The target is a DUF4183 domain-containing protein from Flavobacteriaceae, possibly a single domain of it.

Target sequence: MDYADGDKDDTNELSDLSLDGSNVLTLSNPATGGNSVDLSGLLGTDSQDLSLSGDELSLTGDPTATPIDLSGYLDNTDNQDASEVDSDTPVDVDGDGNTEATVEDVIQDIAPIISKAARIFYPPSIAIDASSNGTGRTLNLYSQYVAQYGSPAVASAGAPAAIPTYGPTELYYYITYADPTVFDNMVIDANGVLTYDIIGQPADYNALINVVFVVK

Starting nanobody, numbered sequentially rather than by an antibody scheme: DVQLVESGGGLVQPGGSLRLSCAASGRSISDDVMGWFRQAPGKAREFVVAILYDRVFDDAVSLEGRFTISRDNAKNTVYLQINSLRPEDTAVYYCASRSVDSEGFVDREEDYEYWGQGTLVTVSS

In silico complex, binder last:
Amino acid sequence: MDYADGDKDDTNELSDLSLDGSNVLTLSNPATGGNSVDLSGLLGTDSQDLSLSGDELSLTGDPTATPIDLSGYLDNTDNQDASEVDSDTPVDVDGDGNTEATVEDVIQDIAPIISKAARIFYPPSIAIDASSNGTGRTLNLYSQYVAQYGSPAVASAGAPAAIPTYGPTELYYYITYADPTVFDNMVIDANGVLTYDIIGQPADYNALINVVFVVK
Amino acid sequence: DVQLVESGGGLVQPGGSLRLSCAASGRSISDDVMGWFRQAPGKAREFVVAILYDRVFDDAVSLEGRFTISRDNAKNTVYLQINSLRPEDTAVYYCASRSVDSEGFVDREEDYEYWGQGTLVTVSS
Repeated sequence: MDYADGDKDDTNELSDLSLDGSNVLTLSNPATGGNSVDLSGLLGTDSQDLSLSGDELSLTGDPTATPIDLSGYLDNTDNQDASEVDSDTPVDVDGDGNTEATVEDVIQDIAPIISKAARIFYPPSIAIDASSNGTGRTLNLYSQYVAQYGSPAVASAGAPAAIPTYGPTELYYYITYADPTVFDNMVIDANGVLTYDIIGQPADYNALINVVFVVK
Repeated sequence: DVQLVESGGGLVQPGGSLRLSCAASGRSISDDVMGWFRQAPGKAREFVVAILYDRVFDDAVSLEGRFTISRDNAKNTVYLQINSLRPEDTAVYYCASRSVDSEGFVDREEDYEYWGQGTLVTVSS
């Protein structure tokens, strides 16, 4: 154990700056005694004041004075929540006329929009042969989607050979429209198998259905 | 090599019951449309009932709810329970299957890919 004077000063963890009523700037817990700076010469009789803006300490009233950068004293170990962090340039994310002030506000507004946009898509077009009536026609919407995405008719240069697909139970399946004079008893199961009856004939014996997939 | 083998046919009295079985081999039926058809003497083959997963397709009005299809995927087997048998139910009963990936009607024999040899049900007059 070293008998240097430093052993007697064994409990300093942080130094803070303080300014007393006599304009003496003092470091708490200095490495050496007398670790104060008398700033009274700066006060004189002029109109200058100390100002702290952001991390910069400056003198008001003297445009030639160099601000002191205090950024080296920041404590970066604070675990901030997203609600404590301001958005630097607040934007009106949801179009309600108000800007979102915090990172948490932006996340709360963006997440449902992005979730819907990324989750909802139109699968490949499907033409139904309605040339004859019948009961319980089965059509695997999922298998048709995978077949077309797995073997695109044309792709740009350098594109992967197949488009990525979801699994059959990773999707919800919807028929958003089908002509009720042609189709009846439509049901879609959890694997994307559509069943329906054909009860009427369209003029060209083909009918379109409108299909939407939603990622779970 | 896909095979469907029907069994359980025979002679029954009117009002009786019979359970037909269709054992499949060479493919799993868990993702197939499984159907029963019948052909009475001198008549065209007609649709009776089909199943896809837990969904049943039948003409309940014409068959009066007397025909019940079920399946056991672990045994790769489909069953047809026929209740309140009548002389007009006398026919050869056929089991058929089609992949769910093939588009088609469950009540059209031409839309099925594999067929059994049939089992005869005779209801005494």

All structures here are models, and every effect on binding is predicted from them, not measured.

Asp107Asn/Arg108His, in the binder's CDR3, is predicted to bind far better than the starting design and becomes the incumbent. Asp107 lay against target Thr135 and hydrogen bonded to its backbone. Asn107 does the same and also bonds to the threonine side chain, plausibly because an amide can donate as well as accept. His108 gives up the arginine's bond to target Ser132, keeps the one to the Asn133 backbone, and rests against Gly134. Nearby, binder Val106 shifts its backbone pairing from target Gly136 to Thr135, and the backbone of binder Ser102 gains a bond to target Thr138. The loop appears to settle differently along the target strand, though the credit cannot be divided between the mutations.

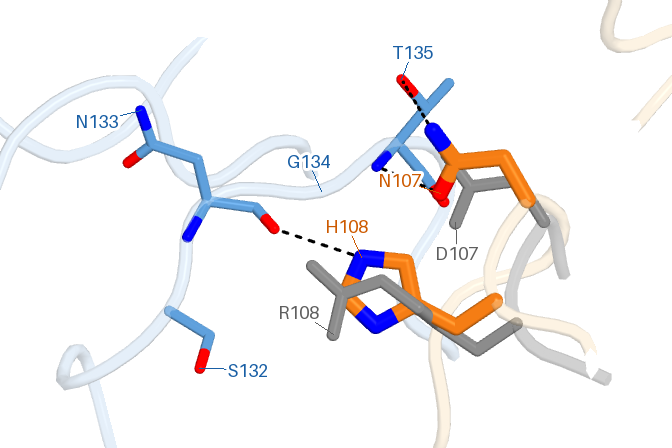
Asp107Asn/Arg108His beside target Ser132, Asn133, Gly134 and Thr135, with old side chains in gray, new ones in orange and target residues in blue. Throughout, dashed lines are the polar contacts of just the one model drawn; the text follows the consensus of the predictions, so the two can differ.

His108Ser scores far below the incumbent. Serine keeps no lasting hold on the target, so the bond to Asn133 and the contact with Gly134 both go. Binder Val106 slips back to pairing with target Gly136, and binder Ser102 loses its bond to Thr138. Serine is probably too short to anchor this end of the loop, where both arginine and histidine reach the target backbone.

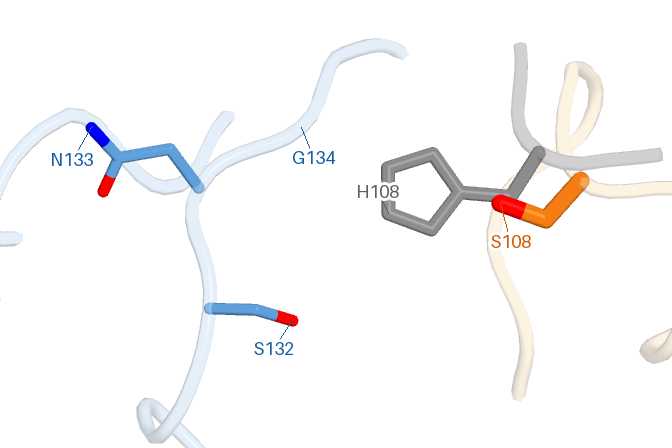
His108Ser near target Ser132, Asn133 and Gly134.

Phe57Ala/Glu103Pro brings a large predicted loss. In the incumbent, Phe57 of CDR2 covers target Gly136 and Thr195, while Glu103 of CDR3 lies along target Arg137 and forms a salt bridge with it. The mutant cannot be placed reliably on the target, so there are no new contacts to read. Removing an aromatic ring and a charge partner together may be too much, but this mutant cannot apportion the damage.

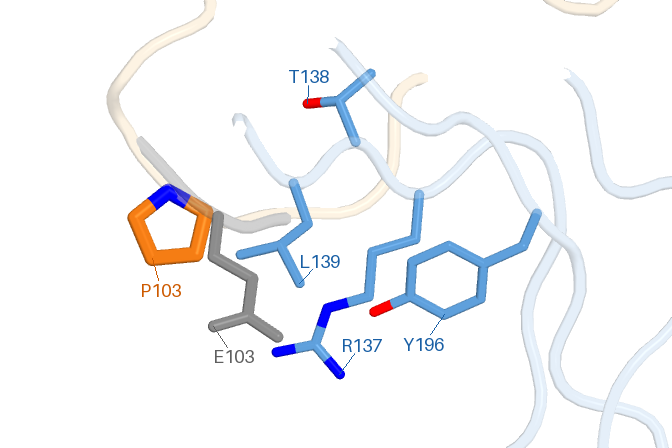
The Glu103Pro mutation with target Arg137, Thr138, Leu139 and Tyr196.

Gly104Leu is predicted to bind worse. The binder's glycine pairs backbone to backbone with target Thr138, whereas leucine only grazes Gly136, Arg137 and Thr138. Binder Arg98 also loses its bond to Thr138, Val100 its contact with target Val193, and Asp101 its bond to target Asn140. New bonds from binder Arg55 and Glu103 do not compensate. A side chain here probably keeps the two backbones from approaching closely.

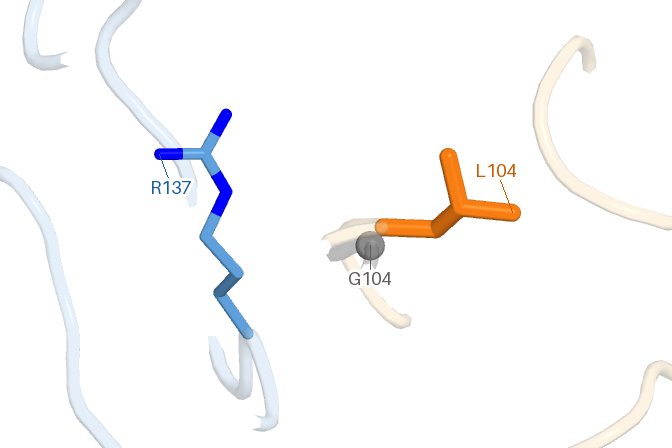
Gly104Leu next to target Arg137.

With Asn107Gln, the prediction falls far below the incumbent. Glutamine still touches and hydrogen bonds to target Thr135, but no longer bonds to its backbone. Binder Val106 again reverts to pairing with Gly136, Phe105 loses contact with target Asn133, and Ser102 loses its bond to Thr138. The amide is the same and only one methylene is added, which suggests that reach matters: the shorter aspartate and asparagine both meet the Thr135 backbone.

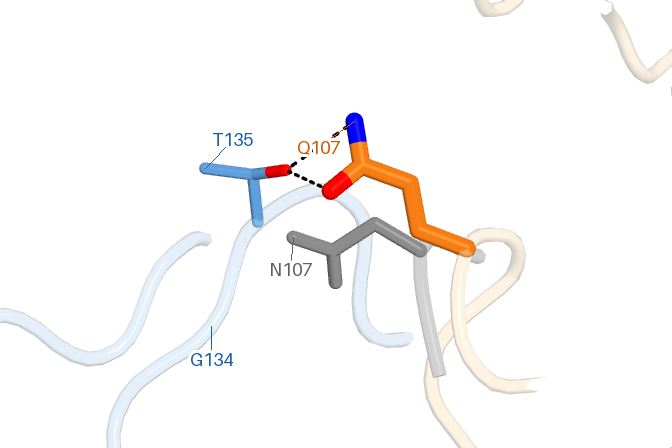
Asn107Gln beside target Gly134 and Thr135.

Gly104Tyr scores below the incumbent. Like leucine, tyrosine forfeits the backbone pairing with target Thr138 and makes only glancing contact with that strand. The same contacts from binder Arg98, Val100 and Asp101 disappear, while the Ser102 backbone picks up a bond to target Arg137. Such similar results from an aliphatic and an aromatic residue point to a need for glycine's small size or backbone flexibility.

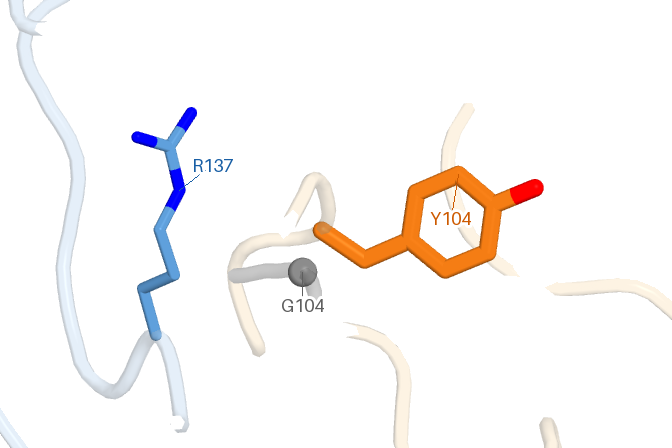
Gly104Tyr next to target Arg137.

Tyr53His, in CDR2, leaves predicted binding about level, and the incumbent stays. The tyrosine only brushes target Asp189 and Val193, and histidine brushes Asp189 alone. With so little contact in this pose, exchanging one ring for another seems to matter little.

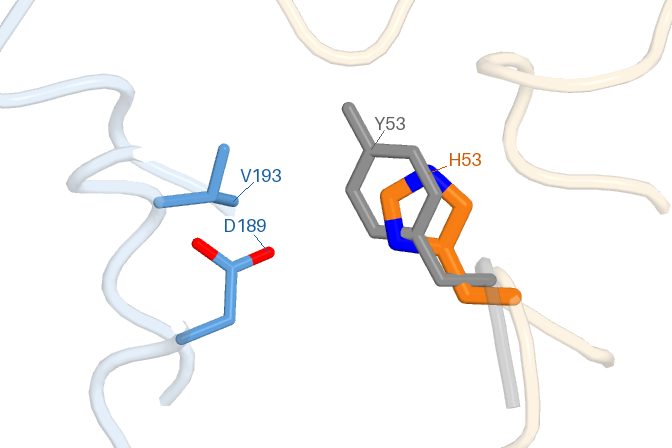
Tyr53His near target Asp189 and Val193.

Glu103Pro on its own is a predicted loss. The salt bridge and packing with target Arg137 are gone, leaving the proline in faint contact with Thr138, and binder His108 comes away from target Gly134. Proline removes the charge and also constrains the backbone beside Gly104, and either could be responsible. The drop is smaller than with Phe57Ala/Glu103Pro, implying that the binder's Phe57 contributed too.

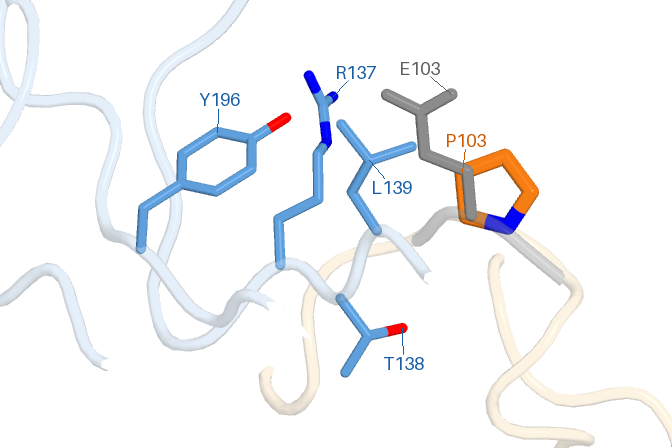
Glu103Pro among target Arg137, Thr138, Leu139 and Tyr196.

Asp101Ser/Val106Asp is predicted to bind far worse. Binder Asp101 had hydrogen bonded to target Asn140 and to Ser143 in the adjoining helix. Val106 had paired with the Thr135 backbone and sat against Thr135 and Gly136. Modelling gives no dependable arrangement for the mutant complex. Serine may fall short of its partners, and aspartate may put a charge where it is poorly solvated, but neither effect is isolated.

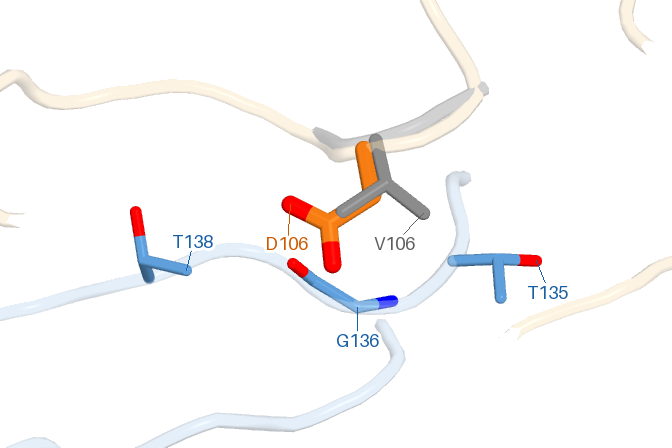
The Val106Asp mutation, overlaid on the incumbent's pose, with target Thr135, Gly136 and Thr138.

Phe57Ala/Val106Gln also scores below the incumbent. Alanine loses the ring's contact with target Gly136 and Thr195 and supplies nothing steady in return. Gln106 keeps the backbone pairing with Thr135 and adds a bond to the Gly136 backbone, but no longer packs against Thr135. Binder His108 loses its Gly134 contact as well. The added polar bond apparently does not make up for the lost packing, though the cost could come from either mutation.

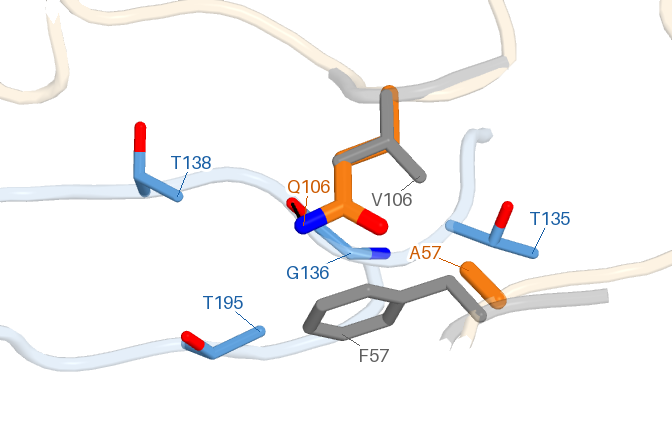
Phe57Ala/Val106Gln with target Thr135, Gly136, Thr138 and Thr195.

Asp101Glu gives a predicted gain and becomes the incumbent, carrying Asn107 and His108 with it. Glutamate preserves the hydrogen bonds to target Asn140 and Ser143 and now also lies against Asn140. The extra methylene probably adds contact surface while leaving the carboxylate within reach of the same partners.

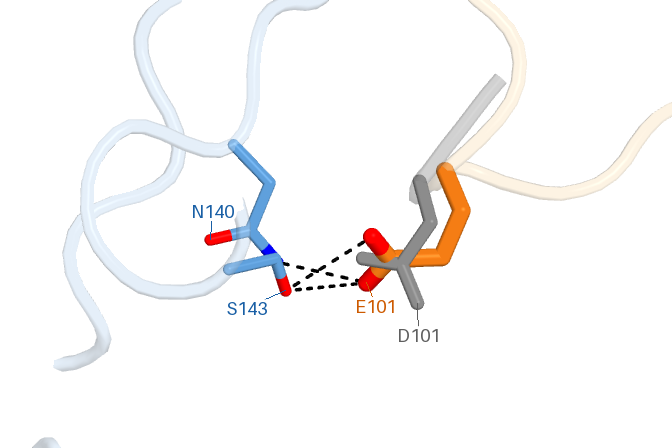
Asp101Glu beside target Asn140 and Ser143.

Arg98Phe, in CDR3, is predicted to bind better still and is kept. The arginine hydrogen bonded to target Thr138, which phenylalanine only skims, and binder Ser102 loses its bond there too. These local contacts do not explain the gain. The additions are in CDR2, where Tyr53 now sits against target Val193, and Arg55 gains a bond to the Val187 backbone and a salt bridge with Asp189. The ring may act indirectly, helping to position the binder's loops.

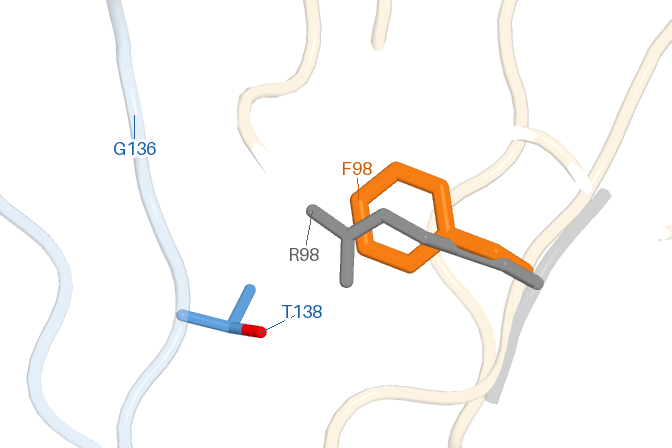
Arg98Phe near target Gly136 and Thr138.

Phe98Gly scores below this new incumbent. The light contact with target Thr138 vanishes, as do the very contacts that binder Tyr53 and Arg55 had gained. Their arrival and departure with phenylalanine support the idea that its ring helps seat CDR2 in a way that neither flexible arginine nor glycine does.

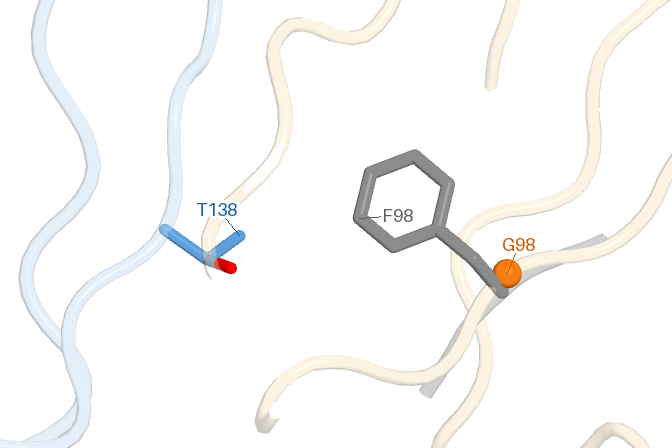
Phe98Gly near target Thr138.

For Phe57Ile/Phe105Arg, the predicted loss is large. Binder Phe57 spanned target Thr135, Gly136 and Thr195, of which isoleucine retains only Thr195. Phe105 lay across target Asn133, Gly134, Thr135, Arg137 and Ile198, while arginine touches only Arg137, bringing like charges together. Binder Arg55 loses its salt bridge and its bonds to the Val187 and Val193 backbones, and new contacts from binder Leu52, Tyr53 and Asp58 do not rescue the mutant. Broad rings seem to suit this surface, although the two mutations cannot be weighed separately.

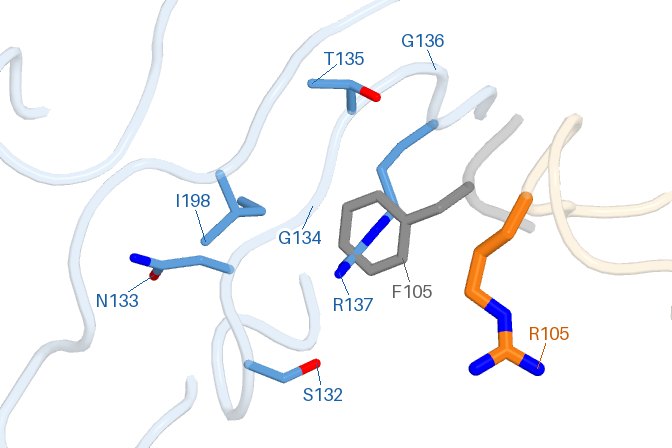
The Phe105Arg mutation with target Ser132 through Arg137 and Ile198.

The best design overall is Arg98Phe/Asp101Glu/Asp107Asn/Arg108His, which is predicted to bind far better than the start.

Final sequence: DVQLVESGGGLVQPGGSLRLSCAASGRSISDDVMGWFRQAPGKAREFVVAILYDRVFDDAVSLEGRFTISRDNAKNTVYLQINSLRPEDTAVYYCASFSVESEGFVNHEEDYEYWGQGTLVTVSS

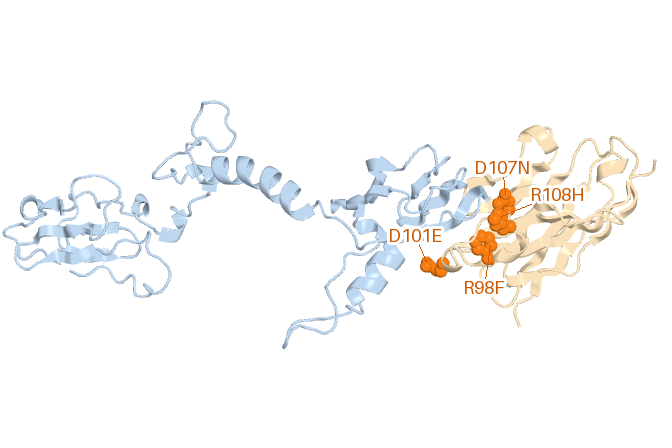
The whole final complex, with the target in pale blue, the binder in pale orange and side chains that differ from the start as orange spheres.

The predictions favor a binder whose CDR3 lies close along the target from Asn133 to Thr138, with Gly104 and Val106 pairing backbone to backbone. At one end, they favor the short amide of Asn107 against target Thr135 and the ring of His108 against Asn133 and Gly134. At the other, they favor Glu101 reaching target Asn140 and Ser143. Glu103 is preferred to proline, though in the final model it hydrogen bonds to target Arg137, Thr138 and Gln144 without the earlier salt bridge.

Binder Phe57 and Phe105 supply broad packing and look worth keeping, with the caveat that neither was changed alone. Phe98 appears to support CDR2, where Arg55 engages target Val187, Asp189, Val193 and Thr195. Binder position 53 tolerated histidine when only lightly engaged. The predictions disfavor bulk at 104, a longer amide at 107, very small residues at 98 or 108, and proline at 103. More tentatively, they disfavor a negative charge at 106 and a positive one at 105, beside the target's Arg137.